Single and paired swaps in an antibody Fv modelled against 3-ketosteroid-delta-1-dehydrogenase

The target was a sequence from a Bacillales 3-ketosteroid-delta-1-dehydrogenase, possibly a single domain of it.

Target sequence: MAEERRSIKNYEDTYEMTRSGKIIAKRNGNEKVKKGDPYGFKRVHLYKDGGRNLFNTFELWKETFKDADESEFRGTK

Starting Fv, numbered sequentially along each chain: VH: QVQLVQSGAEVKKPGSSVKVSCKASGGSIRNSAISWVRQAPGQGLEWMGGISLIFGTINYAQKFQGRVTITADESTSTAYMELSSLRSEDTAVYYCARKEGSIYPDEDRWVWGQGTMVTVSS VL: QSVLTQPPSVSGAPGQRVTISCTGGNSNDDDDDYVHWYQQLPGAAPKLLIYGNKNRDSGVPDRFSGSQSGTSASLAITGLQADDEADYYCQSLDDDLNAAFFGGGTQLTVL

Folding the sequences together gives this model.
């Protein structure tokens, strides 16, 4: 069955996070492309009201899935 | 809040190696980035490399590639930096730093260890 | 590319304003790489001043401010005091090189 998804705080109309850490645009069902850093952490732009904000995906996931074990996050490489 | 405590000062001979430890007290390093930075006397700060345990990522500054090895042990919450083939120019204070992550990347901060003086002399 | 360029020195009189630039060789397609600023007083370890381009660390007075435009970042210090005499370093990432970099440092003299 499909992986659990939860709406992202302040982006409930536009984006979901999967339990494994993928970010899905609700408009078209596509996974958002993420940008890395030298330590392997990923960042993503989320769009709202004609603008954008940048988020650390692991931290956003921890807030969205507070009840999950951190080992469930499989992020993007 | 996690503190970083580094191993004590060392005096080394040229051609030997040094391994500096960096222990996170009061917290885990599993979900952190750990960075290593050095500063030779009278010189600027120099990034050596970094590691994240959760993603298995290790990267080194090009200058140190081949001489530096960065590791971490989650069970002891300790990161290590080993520098080999030491020369007098490697005399420096060596720092570790841990990234305190935030939902917003512009709020990410680095918390630093106290530094470890390594003196390389014949 | 990978080099953060700072002026080697700047000076100002007490009460004046100075700025310290940090211009990078970072990739222009990654304009979200944030700049951090450190103060290093003589004989002391570096101390974080500014993180994420503009956020002051705890206890840093608001006369220290940071800004960023394109590949250039700036630290501004107003109301200069004798105790501001120190070395200042910028730090940034380079995603293409999977590395972090410090600028060469700027020695601030208060005259």
């Amino acid at each position: 069955m499909a992986e659990e998804r939860r709406s992202i705080k302040n982006y409930e109309d536009t984006y979901e996070m999967t339990r494994s850490g993928k970010i899905i645009a609700k408009r078209n069902g596509n996974e958002k492309v993420k940008k890395g850093d030298p330590y392997g952490f990923k960042r993503v732009h989320l769009y709202k009201d004609g603008g954008r904000n940048l988020f650390n995906t692991f931290e956003l996931w921890k807030e969205t899935f507070k009840d999950a074990d951190e080992s469930e996050f499989r992020g993007t490489k | 809040q996690v503190q970083l405590v580094q191993s004590g000062a060392e005096v080394k001979k040229p051609g030997s190696s040094v391994k500096v430890s960096c222990k996170a007290s009061g917290g885990s390093i599993r979900n952190s980035a750990i960075s290593w930075v050095r500063q030779a006397p009278g010189q600027g700060l120099e990034w050596m490399g970094g590691i994240s345990l959760i993603f298995g990522t290790i990267n080194y500054a090009q200058k140190f590639q081949g001489r530096v090895t960065i590791t971490a042990d989650e069970s002891t919450s300790t990161a290590y930096m080993e520098l080999s083939s030491l020369r007098s120019e490697d005399t420096a204070v060596y720092y570790c730093a841990r990234k305190e992550g935030s939902i917003y990347p512009d709020e990410d901060r680095w918390v630093w260890g106290q530094g470890t003086m390594v003196t390389v002399s014949s | 590319q990978s080099v953060l360029t700072q002026p080697p020195s700047v000076s100002g009189a007490p009460g004046q304003r100075v700025t310290i630039s940090c211009t990078g060789g970072n990739s222009n397609d990654d304009d979200d790489d944030y700049v951090h600023w450190y103060q290093q007083l003589p004989g002391a370890a570096p101390k974080l001043l500014i993180y994420g381009n503009k956020n002051r660390d705890s206890g840093v007075p608001d006369r220290f401010s940071g800004s960023q435009s394109g590949t250039s970042a700036s630290l501004a210090i107003t109301g200069l005091q004798a105790d501001d005499e120190a070395d200042y370093y910028c730090q940034s990432l380079d995603d293409d090189l999977n590395a972090a970099f410090f600028g060469g440092g700027t020695q601030l003299t208060v005259l």

All structures and effects on binding described here were computed predictions, and none was measured.

Assessment of light D32V predicted unchanged binding to the target. Light Asp32, in CDR-L1, had hydrogen-bonded to target Arg43 through its backbone, and valine kept that bond while adding a nonpolar contact with target Leu54. The acidic side chain therefore seemed dispensable, although the extra packing brought no evident benefit. The starting design remained the parent, the best design so far and the basis for the next mutant.

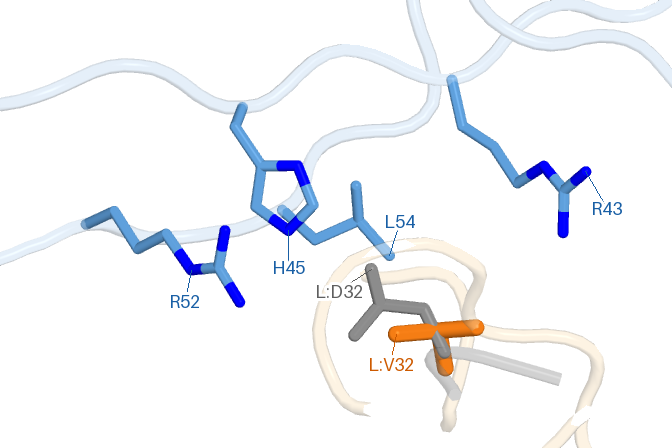
Light D32V near target Arg43, His45, Arg52 and Leu54, with the old side chain in gray, the new one in orange and target residues in blue. In every panel, a dashed line is a polar contact in that particular model; the discussion ignores those that don't recur across predictions.

The heavy I103T mutant's predicted affinity for the target was maintained. Heavy Ile103, in CDR-H3, had packed against target Phe55, Glu59 and Glu63 and formed a backbone-to-backbone hydrogen bond with target Asn56. The smaller threonine lost both glutamate contacts but retained Phe55 and the bond, which suggested that these mattered more than the reach of the side chain. The parent was kept.

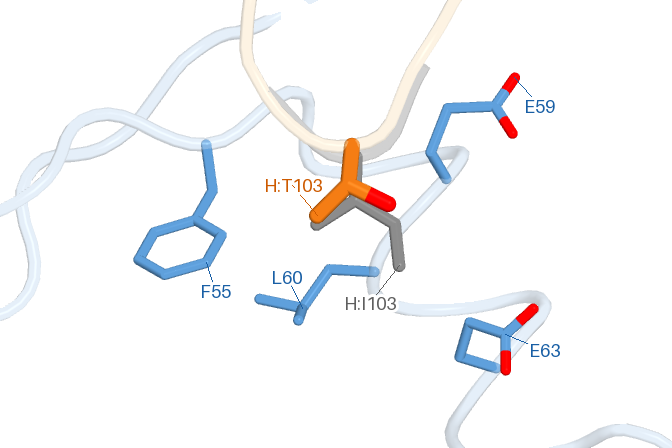
Heavy I103T beside target Phe55, Glu59, Leu60 and Glu63.

The modelled effect of heavy G50K on affinity was strongly detrimental. Heavy Gly50, in CDR-H2, had only grazed target Tyr39, and the lysine mutant could not be placed on the target with confidence. Tyr39 was surrounded by heavy Ala33, Ser35, Trp47 and Trp110, so glycine probably left room for its ring that a long, charged side chain would take away. The swap was discarded.

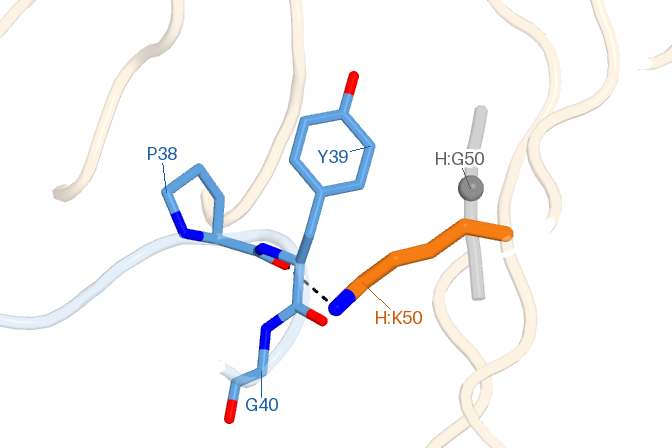
Heavy G50K and target Pro38, Tyr39 and Gly40.

Heavy Y104K was predicted to leave the binder about as potent as the parent. In CDR-H3, heavy Tyr104 had rested on target Phe55, whereas lysine hydrogen-bonded to target Asn53. A salt bridge also appeared between light Asp33 and target Lys35. The polar gains may have offset the lost aromatic packing, and the parent stayed in place.

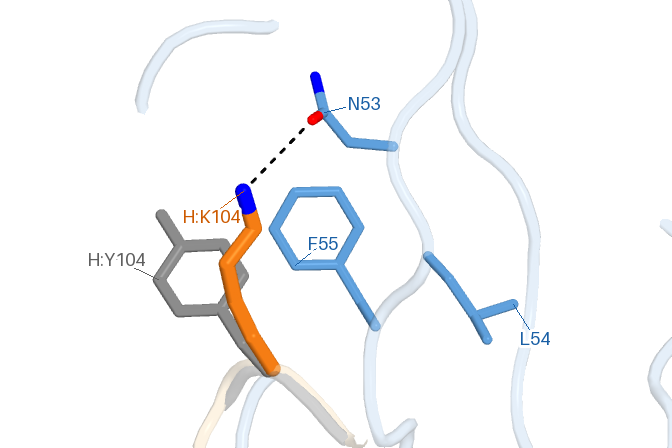
Heavy Y104K alongside target Asn53, Leu54 and Phe55.

Heavy G50R + I54L was a large regression from the parent in predicted binding. No reliable pose emerged, so nothing could be said of what replaced the slight contact of heavy Gly50 with target Tyr39, or the packing of heavy Ile54, also in CDR-H2, on target Phe58. The swaps were not separated, but the resemblance to G50K made a long, basic residue at position 50 the likelier cause. Neither was carried forward.

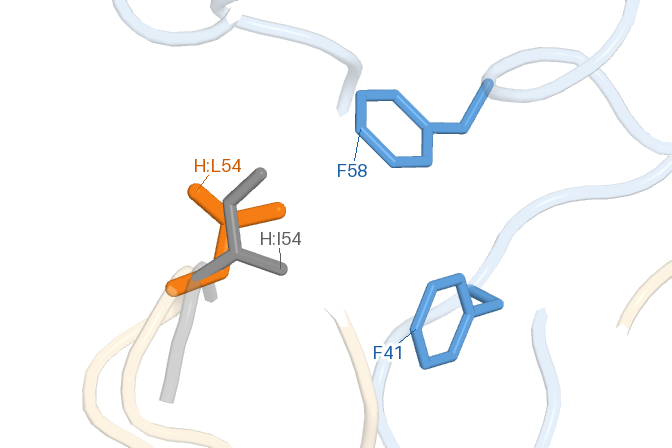
Heavy I54L with target Phe41 and Phe58, the mutant laid onto the earlier design's pose.

Assessment of heavy S102I predicted poorer binding to the target. The backbone of heavy Ser102, in CDR-H3, had hydrogen-bonded to target Asn56, while isoleucine made no stable contact. Heavy Ile103 also lost its bond to Asn56, and heavy Pro105 left target Arg43 and Leu54. A branched side chain next to the backbone may have unsettled the loop, a cost apparently not repaid by a new salt bridge from light Asp31 to target Arg52. The parent was retained.

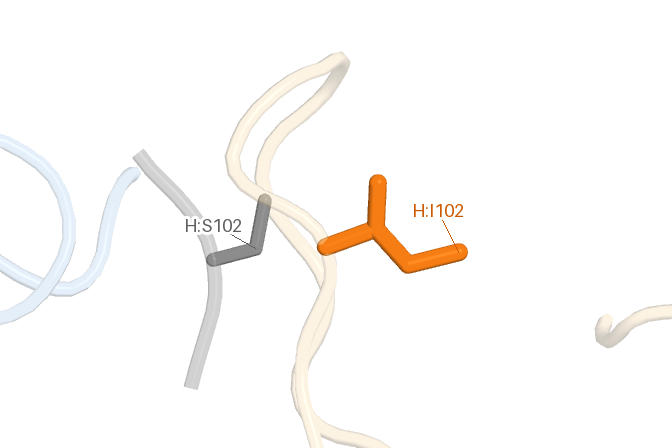
Heavy S102I, with the old binder laid onto the new pose and no target residue near enough to draw.

The heavy A33L mutant's computed affinity was about that of the parent. Heavy Ala33, in CDR-H1, had packed on target Tyr39 and Phe41, but leucine held neither and the pose shifted. Heavy Ser35 lost Tyr39 and heavy Asn31 lost its hydrogen bond to target Glu70, while heavy Phe55 and light Asp95 reached target Lys42, and Asp95 paired with target Arg43. The larger residue seemed to be accommodated by trading one set of contacts for another. It was not adopted.

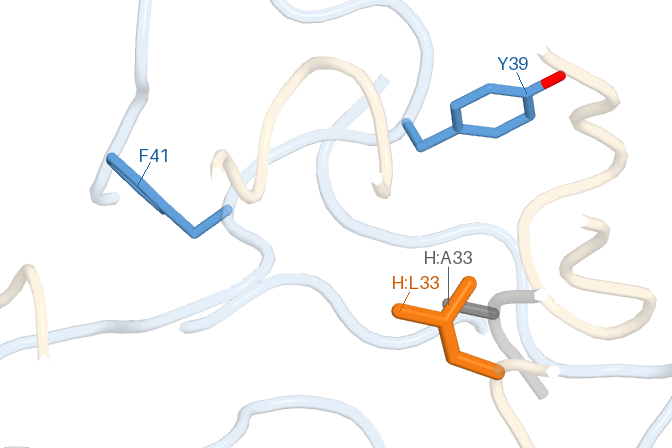
Heavy A33L with target Tyr39 and Phe41.

The expected effect of light D32L on affinity was beneficial. Leucine gave up the backbone hydrogen bond from light Asp32 to target Arg43 and made no lasting contact of its own. Elsewhere, light Asp33 formed a salt bridge with target Lys35, light Asp95 bonded to the backbone of target Gly36, and heavy Ile103 lost target Glu63. Since valine had been neutral, removing the charge was not a sufficient explanation; leucine may have helped indirectly by repositioning the light-chain loops. This mutant became the parent.

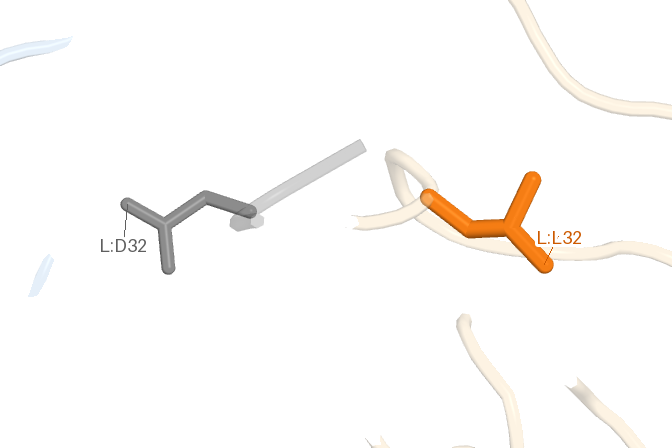
Light D32L, with the old binder laid onto the new pose and no target residue within drawing range.

Heavy S52G + S102Y was predicted to make the binder more potent than the parent. Heavy Ser52, in CDR-H2, had packed on target Tyr39 and hydrogen-bonded to its backbone, whereas glycine only brushed it. Heavy Tyr102 lay loosely against target Asn56 and Glu59 without the backbone bond of serine. Heavy Arg30 gained a salt bridge to target Glu70, but heavy Asn31 lost Glu70 and target Phe58, and heavy Ser35 lost its bond to Tyr39. These contacts did not explain the gain, and neither swap could be credited alone. Both passed into the new parent.

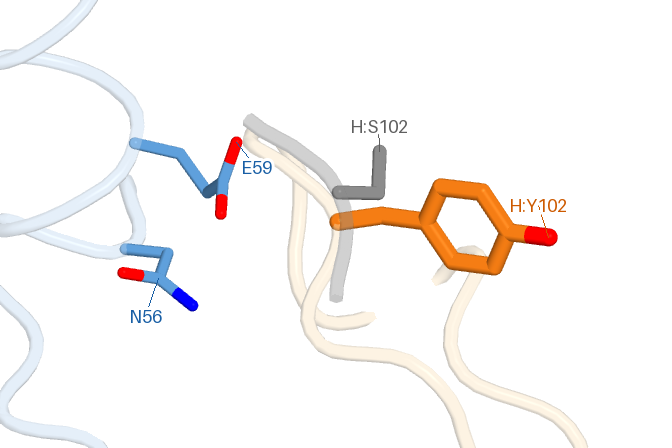
Heavy S102Y next to target Asn56 and Glu59.

Heavy G101Y was an improvement on the parent in predicted binding. Heavy Gly101, in CDR-H3, had made only marginal contact with target Phe41, Asn56 and Glu59. Tyrosine packed on target Asp37 and Phe41 and hydrogen-bonded to Asp37, plausibly filling a vacant space with a ring for the phenylalanine and a hydroxyl for the carboxylate. Heavy Lys99 came away from Phe41, while heavy Asn31 recovered target Phe58 and Glu70. The swap was carried forward.

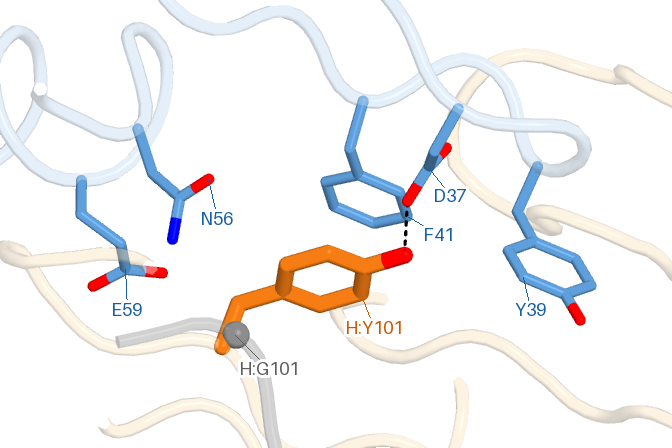
Heavy G101Y among target Asp37, Tyr39, Phe41, Asn56 and Glu59.

Assessment of heavy G52L + light D29N predicted weaker binding. Heavy Leu52 packed on target Tyr39 and Gly40, where glycine had just skimmed Tyr39 and Phe41. Light position 29, in CDR-L1, had no consistent contact before or after. Heavy Ser35, Trp47 and Ile54 lost packing on target Tyr39, Pro38 and Phe58, respectively, and heavy Lys99 approached the like-charged target Arg43. Crowding by leucine was a plausible cause, though it was not tested alone. The parent was unchanged.

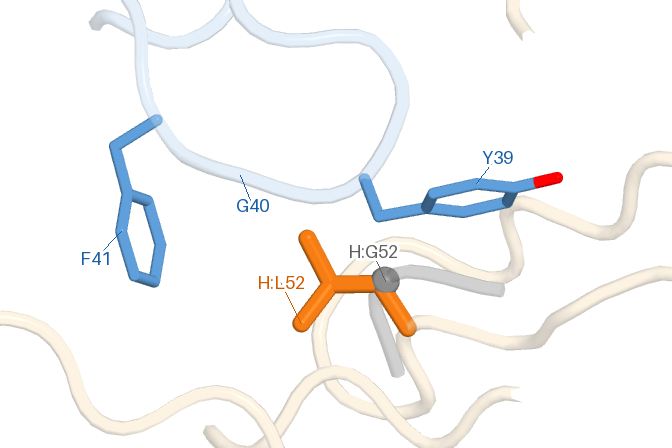
Heavy G52L beside target Tyr39, Gly40 and Phe41.

The heavy T57I + E107L mutant's predicted affinity held level. In CDR-H2, heavy Ile57 kept threonine's packing on target Tyr39 and Gly40 and extended to target Thr76. Heavy position 107, in CDR-H3, made no stable contact as either glutamate or leucine. Added hydrophobicity at these two sites appeared to offer little, and the pair was set aside.

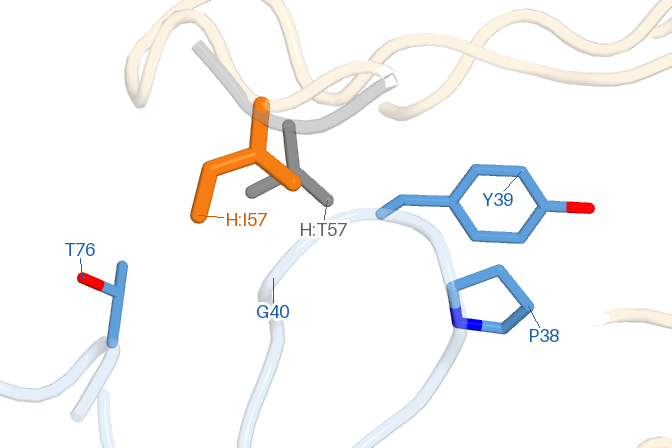
Heavy T57I near target Pro38, Tyr39, Gly40 and Thr76.

The computed effect of heavy I103D on affinity was severely detrimental. In this parent, heavy Ile103 packed on target Glu59 and Leu60 and kept its backbone bond to target Asn56. Aspartate lost all of these, heavy Tyr102 lost the backbone bond it had by then formed with Asn56, and heavy Tyr101 left target Asp37. Because neutral threonine had been tolerated in an earlier parent, the likely problem was a negative charge facing target Glu59 and Glu63, which could displace the loop. Isoleucine was retained.

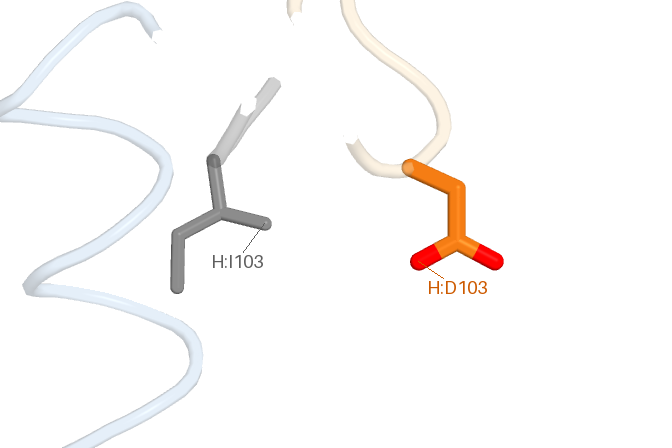
Heavy I103D, with the old binder laid onto the new pose and no target residue close enough to show.

Heavy S35R was expected to leave the binder less potent than the parent. Arginine at this CDR-H1 position still packed on target Tyr39, as serine had. However, heavy Trp47, in the framework, lost its hydrogen bond to Tyr39 and its packing on both Tyr39 and target Pro38. The long side chain probably crowded the tyrosine away from Trp47, outweighing gains such as a bond from heavy Thr57 to the Pro38 backbone. The swap was dropped.

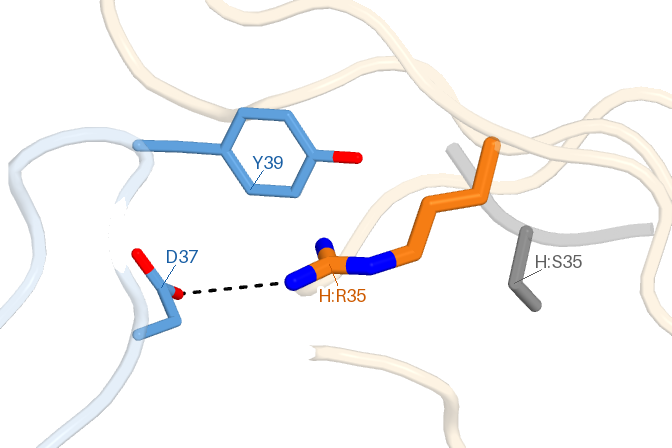
Heavy S35R with target Asp37 and Tyr39.

Heavy F55H brought no appreciable change from the parent in predicted binding. Heavy Phe55, in CDR-H2, had packed on target Gly40, Phe41, Phe58, Phe73 and Thr76. Histidine kept only the packing on Thr76, but hydrogen-bonded to the Phe73 backbone, while heavy Ile54 picked up Phe41 and Phe73. The new bond and the neighbouring side chain may together have compensated for the more polar ring. The parent was kept.

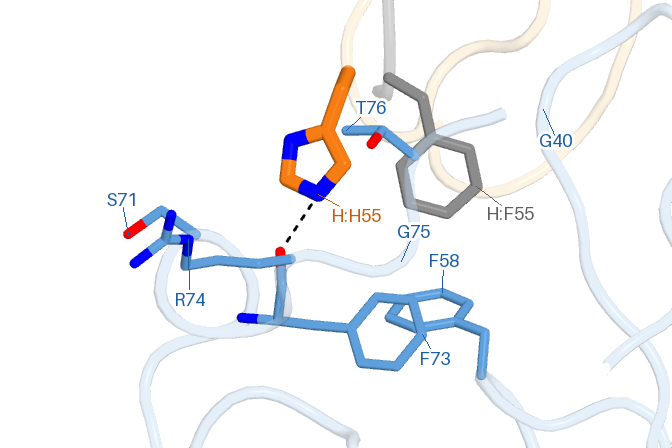
Heavy F55H amid target Gly40, Phe58, Phe73 and Thr76.

Assessment of heavy Y101K predicted poorer binding to the target. Lysine still packed on target Phe41, and it reached target Glu59 and hydrogen-bonded to target Asn56. Despite its positive charge, it did not take over the contacts of heavy Tyr101 with target Asp37. A flexible chain thus seemed a poor substitute for a rigid ring that engaged Asp37 and Phe41 together, and tyrosine was retained.

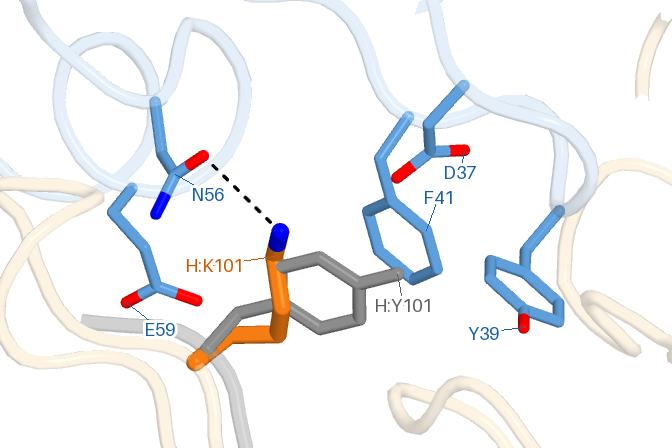
Heavy Y101K among target Asp37, Tyr39, Phe41, Asn56 and Glu59.

The best design overall combined light D32L with heavy S52G + G101Y + S102Y. It was predicted to bind far better than the starting Fv, and its interface was modelled with confidence.

Final Fv sequence: VH: QVQLVQSGAEVKKPGSSVKVSCKASGGSIRNSAISWVRQAPGQGLEWMGGIGLIFGTINYAQKFQGRVTITADESTSTAYMELSSLRSEDTAVYYCARKEYYIYPDEDRWVWGQGTMVTVSS VL: QSVLTQPPSVSGAPGQRVTISCTGGNSNDDDLDYVHWYQQLPGAAPKLLIYGNKNRDSGVPDRFSGSQSGTSASLAITGLQADDEADYYCQSLDDDLNAAFFGGGTQLTVL

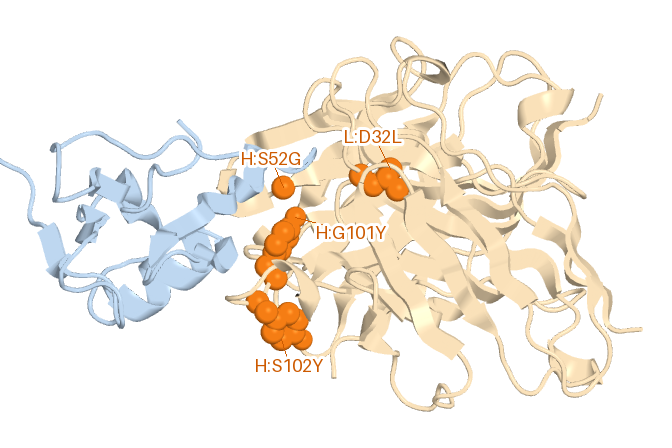
The whole final complex, with the target in pale blue, the binder in pale orange and side chains that differ from the start as orange spheres.

The predictions favored a binder that enclosed target Tyr39 with heavy Trp47 and Trp110 and left room for it through small residues, notably heavy Gly50, Ser35 and probably Gly52. In CDR-H3, they favored tyrosine at heavy 101 against target Asp37 and Phe41, supported by a salt bridge from heavy Lys99 to Asp37. They also favored a loop anchored on target Asn56 by the backbones of heavy 102 and 103 and by heavy Asp108, with heavy Pro105 lying over target Arg43, Leu54 and Phe55. Serine or tyrosine suited heavy 102, and uncharged isoleucine or threonine suited heavy 103.

Around this core, heavy Ile54 and Phe55 supplied nonpolar cover for the target's aromatic patch of Phe41, Phe58 and Phe73, with histidine tolerated at heavy 55. Leucine was preferred at light 32, apparently for indirect reasons, while the swaps tried at heavy 57, 104 and 107 made little difference. The predictions argued most strongly against long, basic side chains at heavy 50 and a negative charge at heavy 103, and also against arginine at heavy 35, isoleucine at heavy 102 and lysine in place of heavy Tyr101.